The site on the Activator of Hsp90 ATPase homologue 1/2-like C-terminal domain-containing protein from Tessaracoccus posed a problem of mixed chemistry. Its strands and loops set acids and arginines among aromatic rings, prolines and glycines. An antibody had to cover the nonpolar surfaces while finding partners for charges of both signs.

The target sequence: MQTADPAADLTNLEVSLAVHKPLADVWSALMTPPGNEALLGTGGRLGSKGDDWRATDGSYGVTRSFHPMEQIRFSWHADGEAPRTVVDLRLSDQDGHTRLDLAQDRLPVDADLDALSSHWEDALTRLADLA

The starting antibody Fv: VH: QVQLQESGPGLVAPSQSLSITCTVSGFSLTDFDVNWVRQPPGKGLEWLGMIYADGETSYNSALKSRLSISKDNSKSQVFLKMNSLHTDDTARYYCARGTEMYIFYWGQGTTLTVSS VL: DIVLTQSPASLSASVGETVTITCRASGNINDFLAWYQQKQGKSPQLLVYSADILADGVPSRFSGSGSGTQYSLKINSLQPEDFGSYYCQHGSSDTFTFGGGTKLEIK

Folding the sequences together gives this model.
């Protein structure tokens, strides 16, 4: 017999932001140190695929996927004890402007989705303001 | 209360295989990662490997060819299997809850003696 | 792979003294460092993580410090229960390793 589906007790969230700026400009801003910190928090640096990073708020993770102007995927721990989750940020062109779509998967079923959604909405807003 | 408890055979002959079971309580294996660490008598700690909440595994590169970690989420059990045992594998074996970065909760450990 | 070199390997001290144990990494570990205490015959217990964050319930006489490749654990005003072994540890996406340990004995 196969074991139970490991994702059966997990949840997810999605947030989106429309940015009134060209995709290349949003991507360029994201790739700067202030842009990395807008996404990951103070001290956070995406680096290259496979690089570990940490922010001063105690969060940390690993950069998993890096496709210029299309996608960044990273693992994310809210603090030292927190289990690993996966964050997927996608960028797309919308008539000369940018749409940001962020999903976070592998969240514990008891995760505070409102607090996490606000966290990521704030991150995307900070990024948009830099661009 | 987070608890981890190891159980194993105690004594095994060289060249045989080991299976140690870690039974956890107070948390779900779908939410947290589990590490395995051993300590030979009078010596330091050696990380063996881990299993993530999503079932992905990572191993100490020096031991990888002999190790296998698996789990049964519904039974709250994590399994360590090690093949081709040597007398140098004599140690206390711990399972522990922690991420790939840090360990926060340790089991009591179980002693394995490999002796002919 | 990162190698952690811990020193001293053993240390004798009296109750009330202050001691410092060091851990040197073979490359930058970016504060991904923990310290564990292990009393004779017991399991290890987390003292410090992220280089300088005390774990819950750990007395304030313990403190961690350092950055880059150089880290320290300081124990102020040693108590009888502080004698035992201490290990530093680094973890990342591709390595998880312990220092060789420091045995702290009563003088």
């Amino acid at each position: 017999m196969q074991t139970a589906d490991p994702a059966a007790d997990l949840t997810n969230l999605e947030v989106s932001l429309a940015v009134h700026k060209p995709l290349a400009d949003v991507w360029s801003a994201l790739m700067t140190p202030p842009g990395n910190e807008a996404l990951l928090g103070t001290g956070g640096r995406l680096g290259s695929k496979g690089d570990d990073w940490r922010a001063t708020d105690g969060s940390y993770g690993v950069t998993r996927s890096f496709h210029p102007m299309e996608q960044i995927r990273f693992s994310w721990h809210a603090d030292g004890e927190a289990p690993r989750t996966v964050v997927d940020l996608r960028l797309s062109d919308q008539d000369g402007h940018t749409r940001l779509d962020l999903a976070q998967d592998r969240l514990p079923v008891d995760a505070d989705l409102d607090a996490l959604s606000s966290h990521w909405e704030d991150a995307l807003t900070r990024l948009a303001d830099l661009a | 209360q987070v608890q981890l408890q190891e159980s194993g055979p105690g004594l095994v002959a060289p060249s045989q295989s080991l299976s140690i079971t870690c039974t956890v309580s107070g948390f779900s294996l779908t939410d947290f990662d589990v590490n395995w660490v051993r300590q030979p008598p009078g010596k330091g700690l050696e990380w063996l490997g881990m299993i993530y909440a999503d079932g992905e595994t990572s191993y100490n590169s020096a031991l990888k060819s002999r190790l296998s970690i698996s789990k049964d989420n519904s039974k709250s059990q994590v399994f360590l299997k090690m093949n081709s045992l040597h007398t140098d594998d004599t140690a206390r074996y711990y399972c522990a809850r922690g991420t790939e970065m840090y360990i926060f909760y340790w089991g009591q450990g179980t002693t394995l003696t490999v002796s002919s | 792979d990162i190698v952690l070199t811990q020193s001293p390997a053993s240390l004798s001290a009296s109750v009330g003294e202050t001691v410092t144990i060091t851990c040197r990494a073979s490359g930058n570990i970016n504060d991904f460092l923990a310290w564990y205490q292990q009393k004779q015959g017991k399991s290890p217990q987390l003292l410090v993580y992220s280089a300088d964050i005390l774990a819950d319930g750990v007395p304030s006489r313990f403190s961690g410090s350092g950055s880059g490749t150089q880290y320290s654990l300081k124990i102020n005003s040693l108590q009888p229960e502080d004698f035992g072994s201490y290990y530093c540890q680094h973890g990342s996406s591709d390595t998880f390793t312990f220092g060789g340990g420091t045995k702290l004995e009563i003088k």

All structures and effects described here were computed, and none was confirmed by experiment. Antibody residues are marked HC (heavy chain) or LC (light chain), and unmarked residues belong to the target. Numbering runs sequentially along each chain. Each step was made on the best design so far, called the template, and compared with it.

## Step 1: HC E56R, HC F104Y and LC S93V

Together, HC E56R, HC F104Y and LC S93V were predicted to weaken binding greatly. In the template, HC Glu56 in CDR-H2 formed a salt bridge with Arg84, HC Phe104 in CDR-H3 lay against Gly80 and Glu81, and LC Ser93 in CDR-L3 hydrogen-bonded to Asp52 and touched Val62.

The variant could not be placed reliably on the target. Arginine facing Arg84 may have been repelled, and valine lacks serine's hydroxyl, but no single mutation could be blamed.

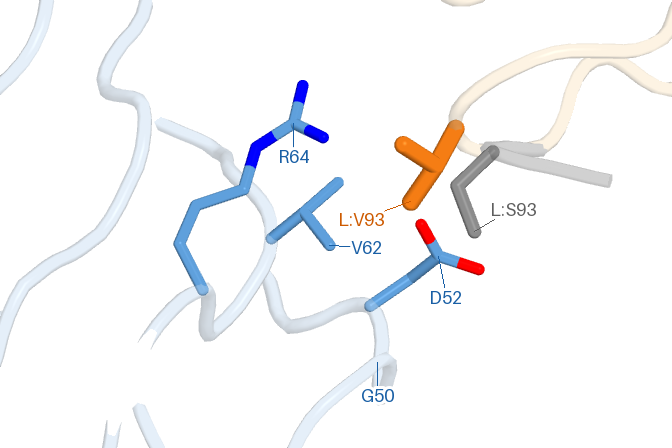
LC S93V laid onto the template's pose, with the old side chain in gray, the new one in orange, and target Gly50, Asp52, Val62 and Arg64 in blue. The close-ups each come from a single predicted structure, whose polar contacts are dashed; a bond that most other predictions lack is treated as absent in the text.

## Step 2: HC Y102F

Removing a CDR-H3 hydroxyl with HC Y102F left predicted binding about the same. Either ring only grazed Gly80, which suggested that the hydroxyl had little to do. Elsewhere, HC Thr30 gained contact with Asp9, while LC Ser50 lost its hydrogen bond to Arg54. The starting design remained the template.

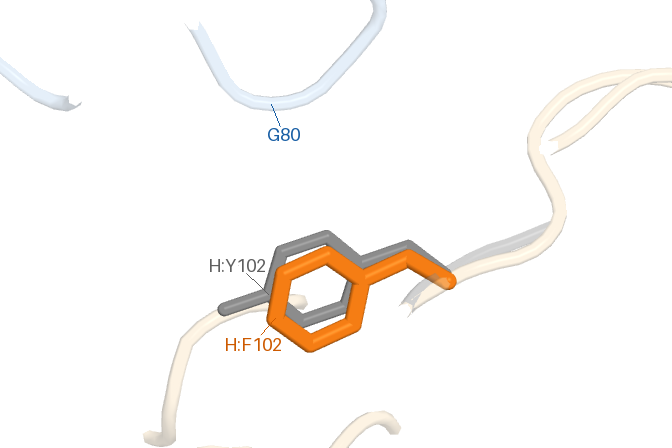
HC Y102F beside target Gly80.

## Step 3: HC F32E, HC T99K and LC F32I

The combination of HC F32E, HC T99K and LC F32I was predicted to weaken binding sharply and was discarded. HC Phe32 in CDR-H1 had rested on Pro83, and HC Thr99 in CDR-H3 had hydrogen-bonded to Tyr60 and touched His77. LC Phe32 in CDR-L1 had covered Asp52, Trp53, Arg54 and Tyr60.

No dependable pose emerged. Losing broad aromatic surfaces and forcing charges into packed positions were both plausible causes, but their effects could not be separated.

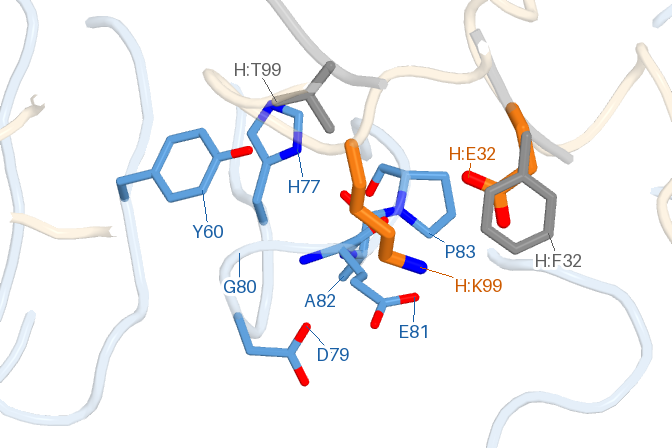
HC T99K and HC F32E laid onto the template's pose, near target Tyr60, His77, Glu81 and Pro83.

## Step 4: HC D31I

HC D31I, in CDR-H1, was predicted to strengthen binding greatly, and the variant became the template. The aspartate had only skimmed Pro83 and Pro108, whereas isoleucine packed against both and against Asp9. Its neighbours engaged too: HC Ser28 and HC Thr30 formed hydrogen bonds to Asp9, and HC Thr30 met Pro6.

Proline rings offer a largely nonpolar surface, which probably suited a hydrocarbon better than a carboxylate. Removing a negative charge near Asp9 may also have helped the loop settle.

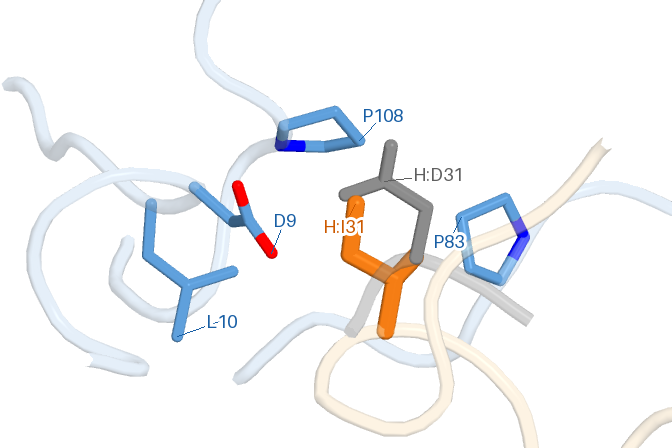
HC D31I among target Asp9, Leu10, Pro83 and Pro108.

## Step 5: LC N30L

With LC N30L in CDR-L1, binding was predicted to strengthen, and the mutation was carried forward. Asparagine had brushed Asp52 and Arg54, while leucine brushed only Arg54, and HC Glu100 lost its packing against Arg84. These contacts did not explain the gain.

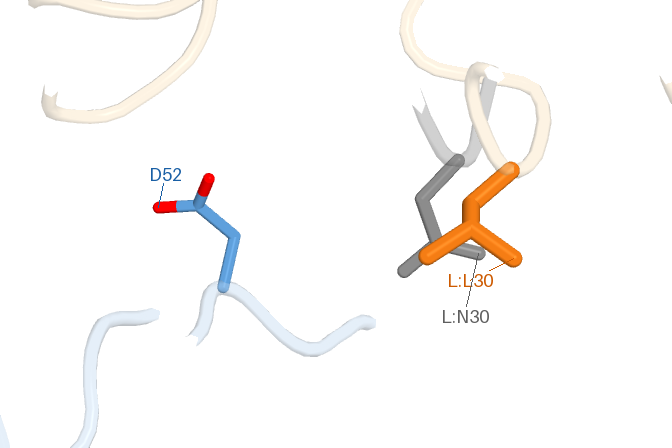
LC N30L with target Asp52.

## Step 6: HC A53G

HC A53G made no appreciable difference to predicted binding and was not kept. This CDR-H2 position lay at the edge of contact with Arg106, with or without its methyl group. HC Glu100 regained its packing against Arg84 and LC Ser93 lost its backbone hydrogen bond to Asp52, changes that may have offset each other.

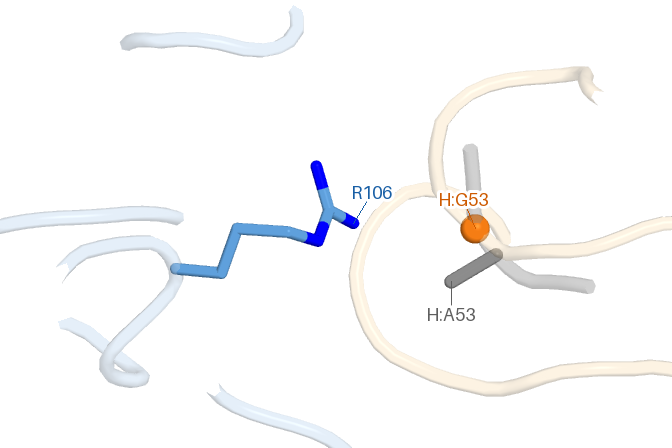
HC A53G beside target Arg106.

## Step 7: HC Y102F

Tried on the updated template, HC Y102F again left predicted binding essentially unchanged. The tyrosine now lay against Tyr60 and Gly80, and phenylalanine kept only the Tyr60 contact. The ring alone seemed sufficient here, though the template retained its tyrosine.

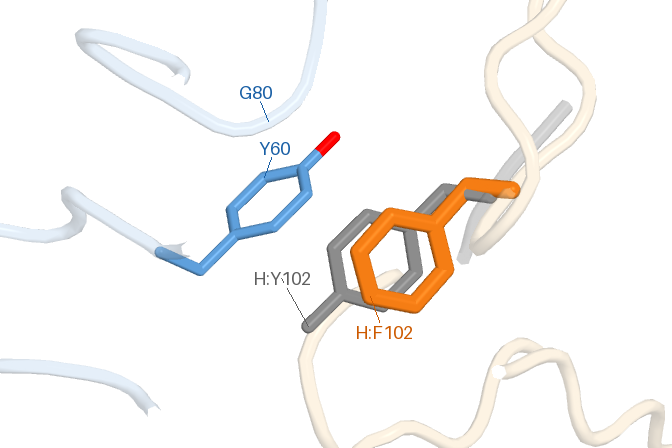
HC Y102F with target Tyr60 and Gly80.

## Step 8: LC S93P

The CDR-L3 mutation LC S93P was predicted to weaken binding and was dropped. Serine had hydrogen-bonded to the backbone of Gly50, and to Asp52 through both its side chain and its own backbone. Proline preserved only the packing against Val62.

Proline has neither a hydroxyl nor a backbone NH, so the missing hydrogen bonds were the likely cost. Renewed contact between HC Glu100 and Arg84 did not make up for it.

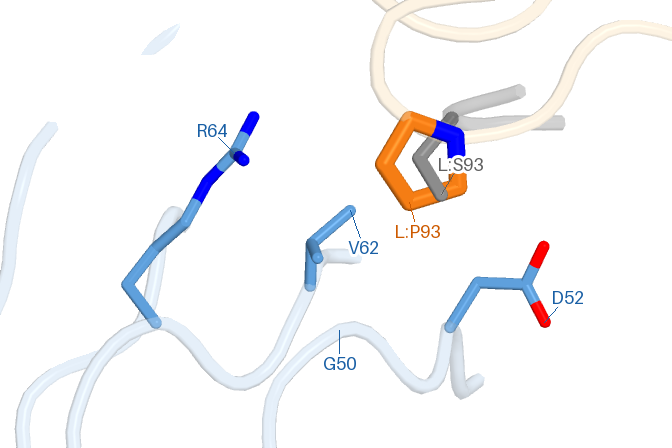
LC S93P near target Gly50, Asp52, Val62 and Arg64.

## Step 9: HC I31L

Swapping one isomer for another, HC I31L was predicted to weaken binding greatly. Leucine kept Pro108 and reached Leu10 but gave up Asp9 and Pro83. LC Ser93 also lost its backbone hydrogen bond to Asp52.

Hydrophobicity alone was apparently not enough. Isoleucine branches closer to the backbone than leucine does, and that shape probably let it meet both prolines at once. It stayed in the template.

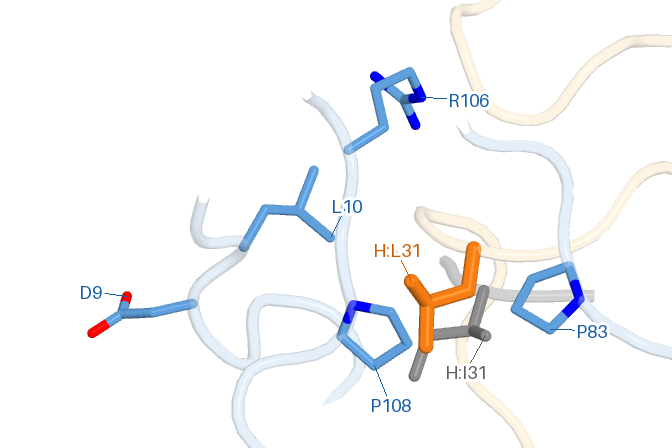
HC I31L among target Asp9, Leu10, Pro83, Arg106 and Pro108.

## Step 10: HC A53G, HC Y102F and LC L30N

Predicted binding held roughly steady when HC A53G and HC Y102F were combined with the reversion LC L30N, so the template stood. HC Gly53 still grazed Arg106, HC Phe102 kept Tyr60 but not Gly80, and LC Asn30 lightly touched Asp52 and Arg54. The shifts at HC Glu100 and LC Ser93 from step 6 recurred.

Undoing step 5 carried no evident cost in this company, hinting that leucine's advantage depended on context.

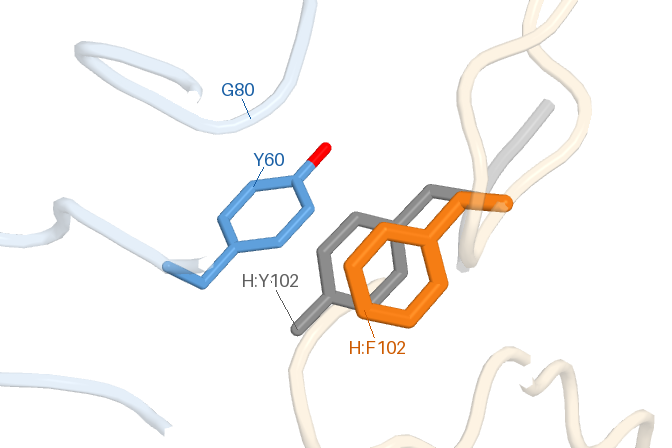
HC Y102F in the combined variant, with target Tyr60 and Gly80.

## Step 11: HC T30P, HC Y102F and LC S93N

As a set, HC T30P, HC Y102F and LC S93N were predicted to weaken binding and were not kept. In CDR-H1, HC Pro30 retained the Pro6 contact and the backbone hydrogen bond to Arg106 but lost threonine's bond to Asp9. HC Phe102 made only glancing contact with Tyr60 and Gly80. LC Asn93 leaned on Gly50, without serine's hydrogen bonds or its Val62 contact.

LC Ser92 gained a hydrogen bond to Asp52, and LC Asp94 a salt bridge with Arg64. The losses presumably outweighed these gains, although each mutation's share was unknown.

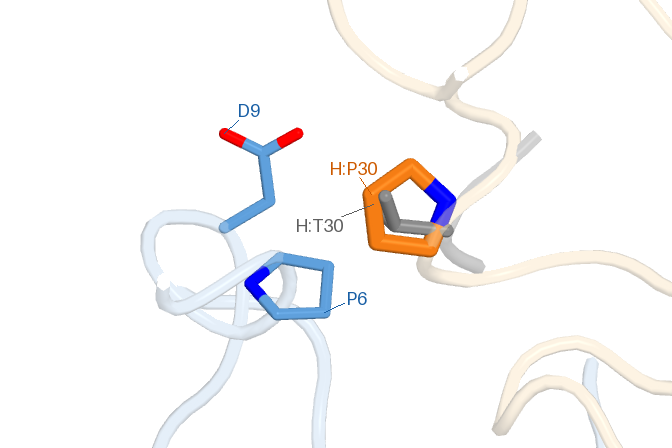
HC T30P beside target Pro6 and Asp9.

## Step 12: HC F32L, HC Y105R and LC D31E

Binding was predicted to weaken severely with HC F32L, HC Y105R and LC D31E, leaving the template in place. HC Leu32 still touched Pro83, and LC Glu31 preserved the packing and salt bridge with Arg54. In CDR-H3, however, HC Tyr105 had both packed against Glu81 and hydrogen-bonded to it, while arginine found no lasting contact despite its complementary charge.

Added contacts from HC Glu56 to Arg84 and from HC Arg97 to Glu81 did not rescue the variant. The lost tyrosine was the most visible suspect, but it was never changed alone.

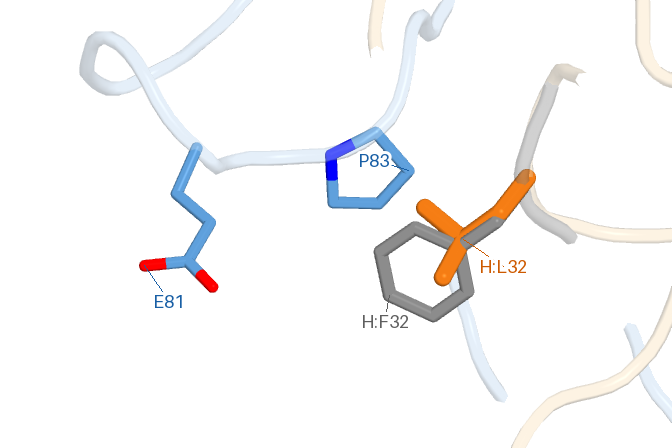
HC F32L near target Glu81 and Pro83.

## Step 13: HC A53G, LC L30N and LC D52S

HC A53G, LC L30N and LC D52S were jointly predicted to strengthen binding, and all three entered the template. HC Gly53 remained at the fringe of Arg106, and LC Asn30 now made a backbone hydrogen bond to Arg54. HC Glu100 packed against Arg84, and LC Asp94 formed a salt bridge with Arg64.

Neither aspartate nor serine at LC position 52, in CDR-L2, held a stable contact with the target. Comparison with step 10 suggested an indirect benefit from removing that charge, but the two variants also differed at HC position 102, so the credit stayed with the group.

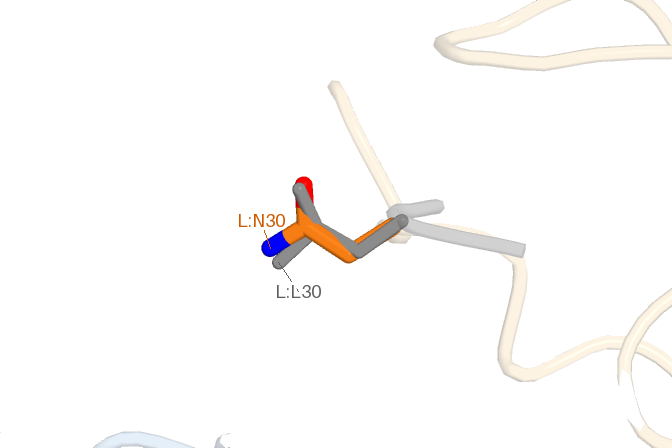
LC L30N, with no target residue near enough to be drawn.

## Step 14: HC T99R

On its own, HC T99R was predicted to weaken binding drastically and was rejected. Threonine had hydrogen-bonded to Tyr60 while nestling against His77 and Glu81, and the arginine variant had no trustworthy pose. A long, positive side chain probably did not fit there, even with Glu81 nearby. That reading also agreed with the lysine-containing variant of step 3.

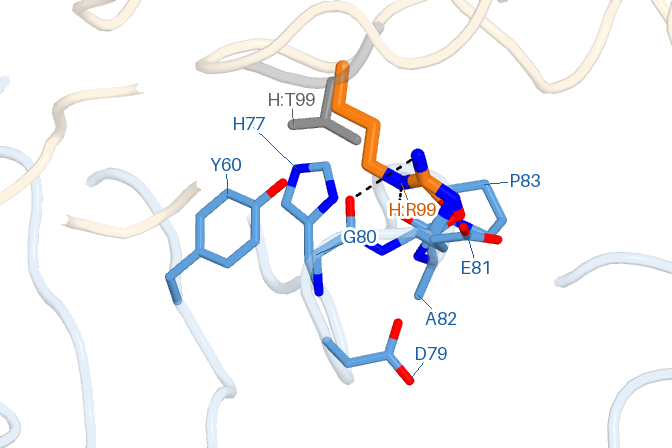
HC T99R laid onto the template's pose, near target Tyr60, His77 and the stretch from Asp79 to Pro83.

## What the predictions favored

The best design came from step 13. It differed from the start by HC D31I, HC A53G and LC D52S, and was predicted to bind far more strongly.

Its sequence: VH: QVQLQESGPGLVAPSQSLSITCTVSGFSLTIFDVNWVRQPPGKGLEWLGMIYGDGETSYNSALKSRLSISKDNSKSQVFLKMNSLHTDDTARYYCARGTEMYIFYWGQGTTLTVSS VL: DIVLTQSPASLSASVGETVTITCRASGNINDFLAWYQQKQGKSPQLLVYSASILADGVPSRFSGSGSGTQYSLKINSLQPEDFGSYYCQHGSSDTFTFGGGTKLEIK

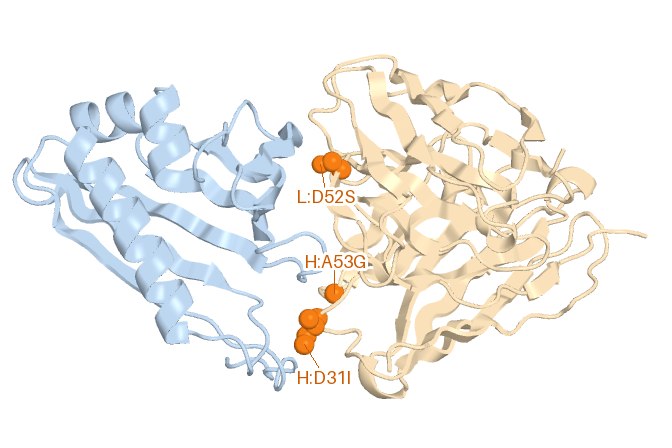
The final complex, with the target in pale blue, the antibody in pale orange and the side chains changed from the start as orange spheres.

The clearest predicted preference was for isoleucine at HC position 31, which ended up against Asp9, Leu10, Pro83 and Pro108. Small hydroxyl-bearing residues filled key polar sites: HC Ser28 and HC Thr30 at Asp9, HC Thr99 at Tyr60, and LC Ser93 at Gly50 and Asp52.

Aromatic rings supplied much of the modelled packing, with LC Phe32 over Trp53 and Tyr60, HC Phe32 on Pro83, and HC Phe104 and HC Tyr105 at Glu81, although these were changed only in combinations. Charges were matched around them: LC Asp31 with Arg54, HC Asp54 with Arg84, HC Arg97 with Glu81, and both HC Glu100 and LC Asp94 with Arg64. HC position 53 tolerated alanine or glycine, and HC position 102 tyrosine or phenylalanine.

The predictions argued against aspartate or leucine at HC position 31, long positive side chains at HC position 99, and giving up the serine at LC position 93. They favored a closely fitted nonpolar side chain on the target's prolines, with the compact hydrogen-bonding residues left intact.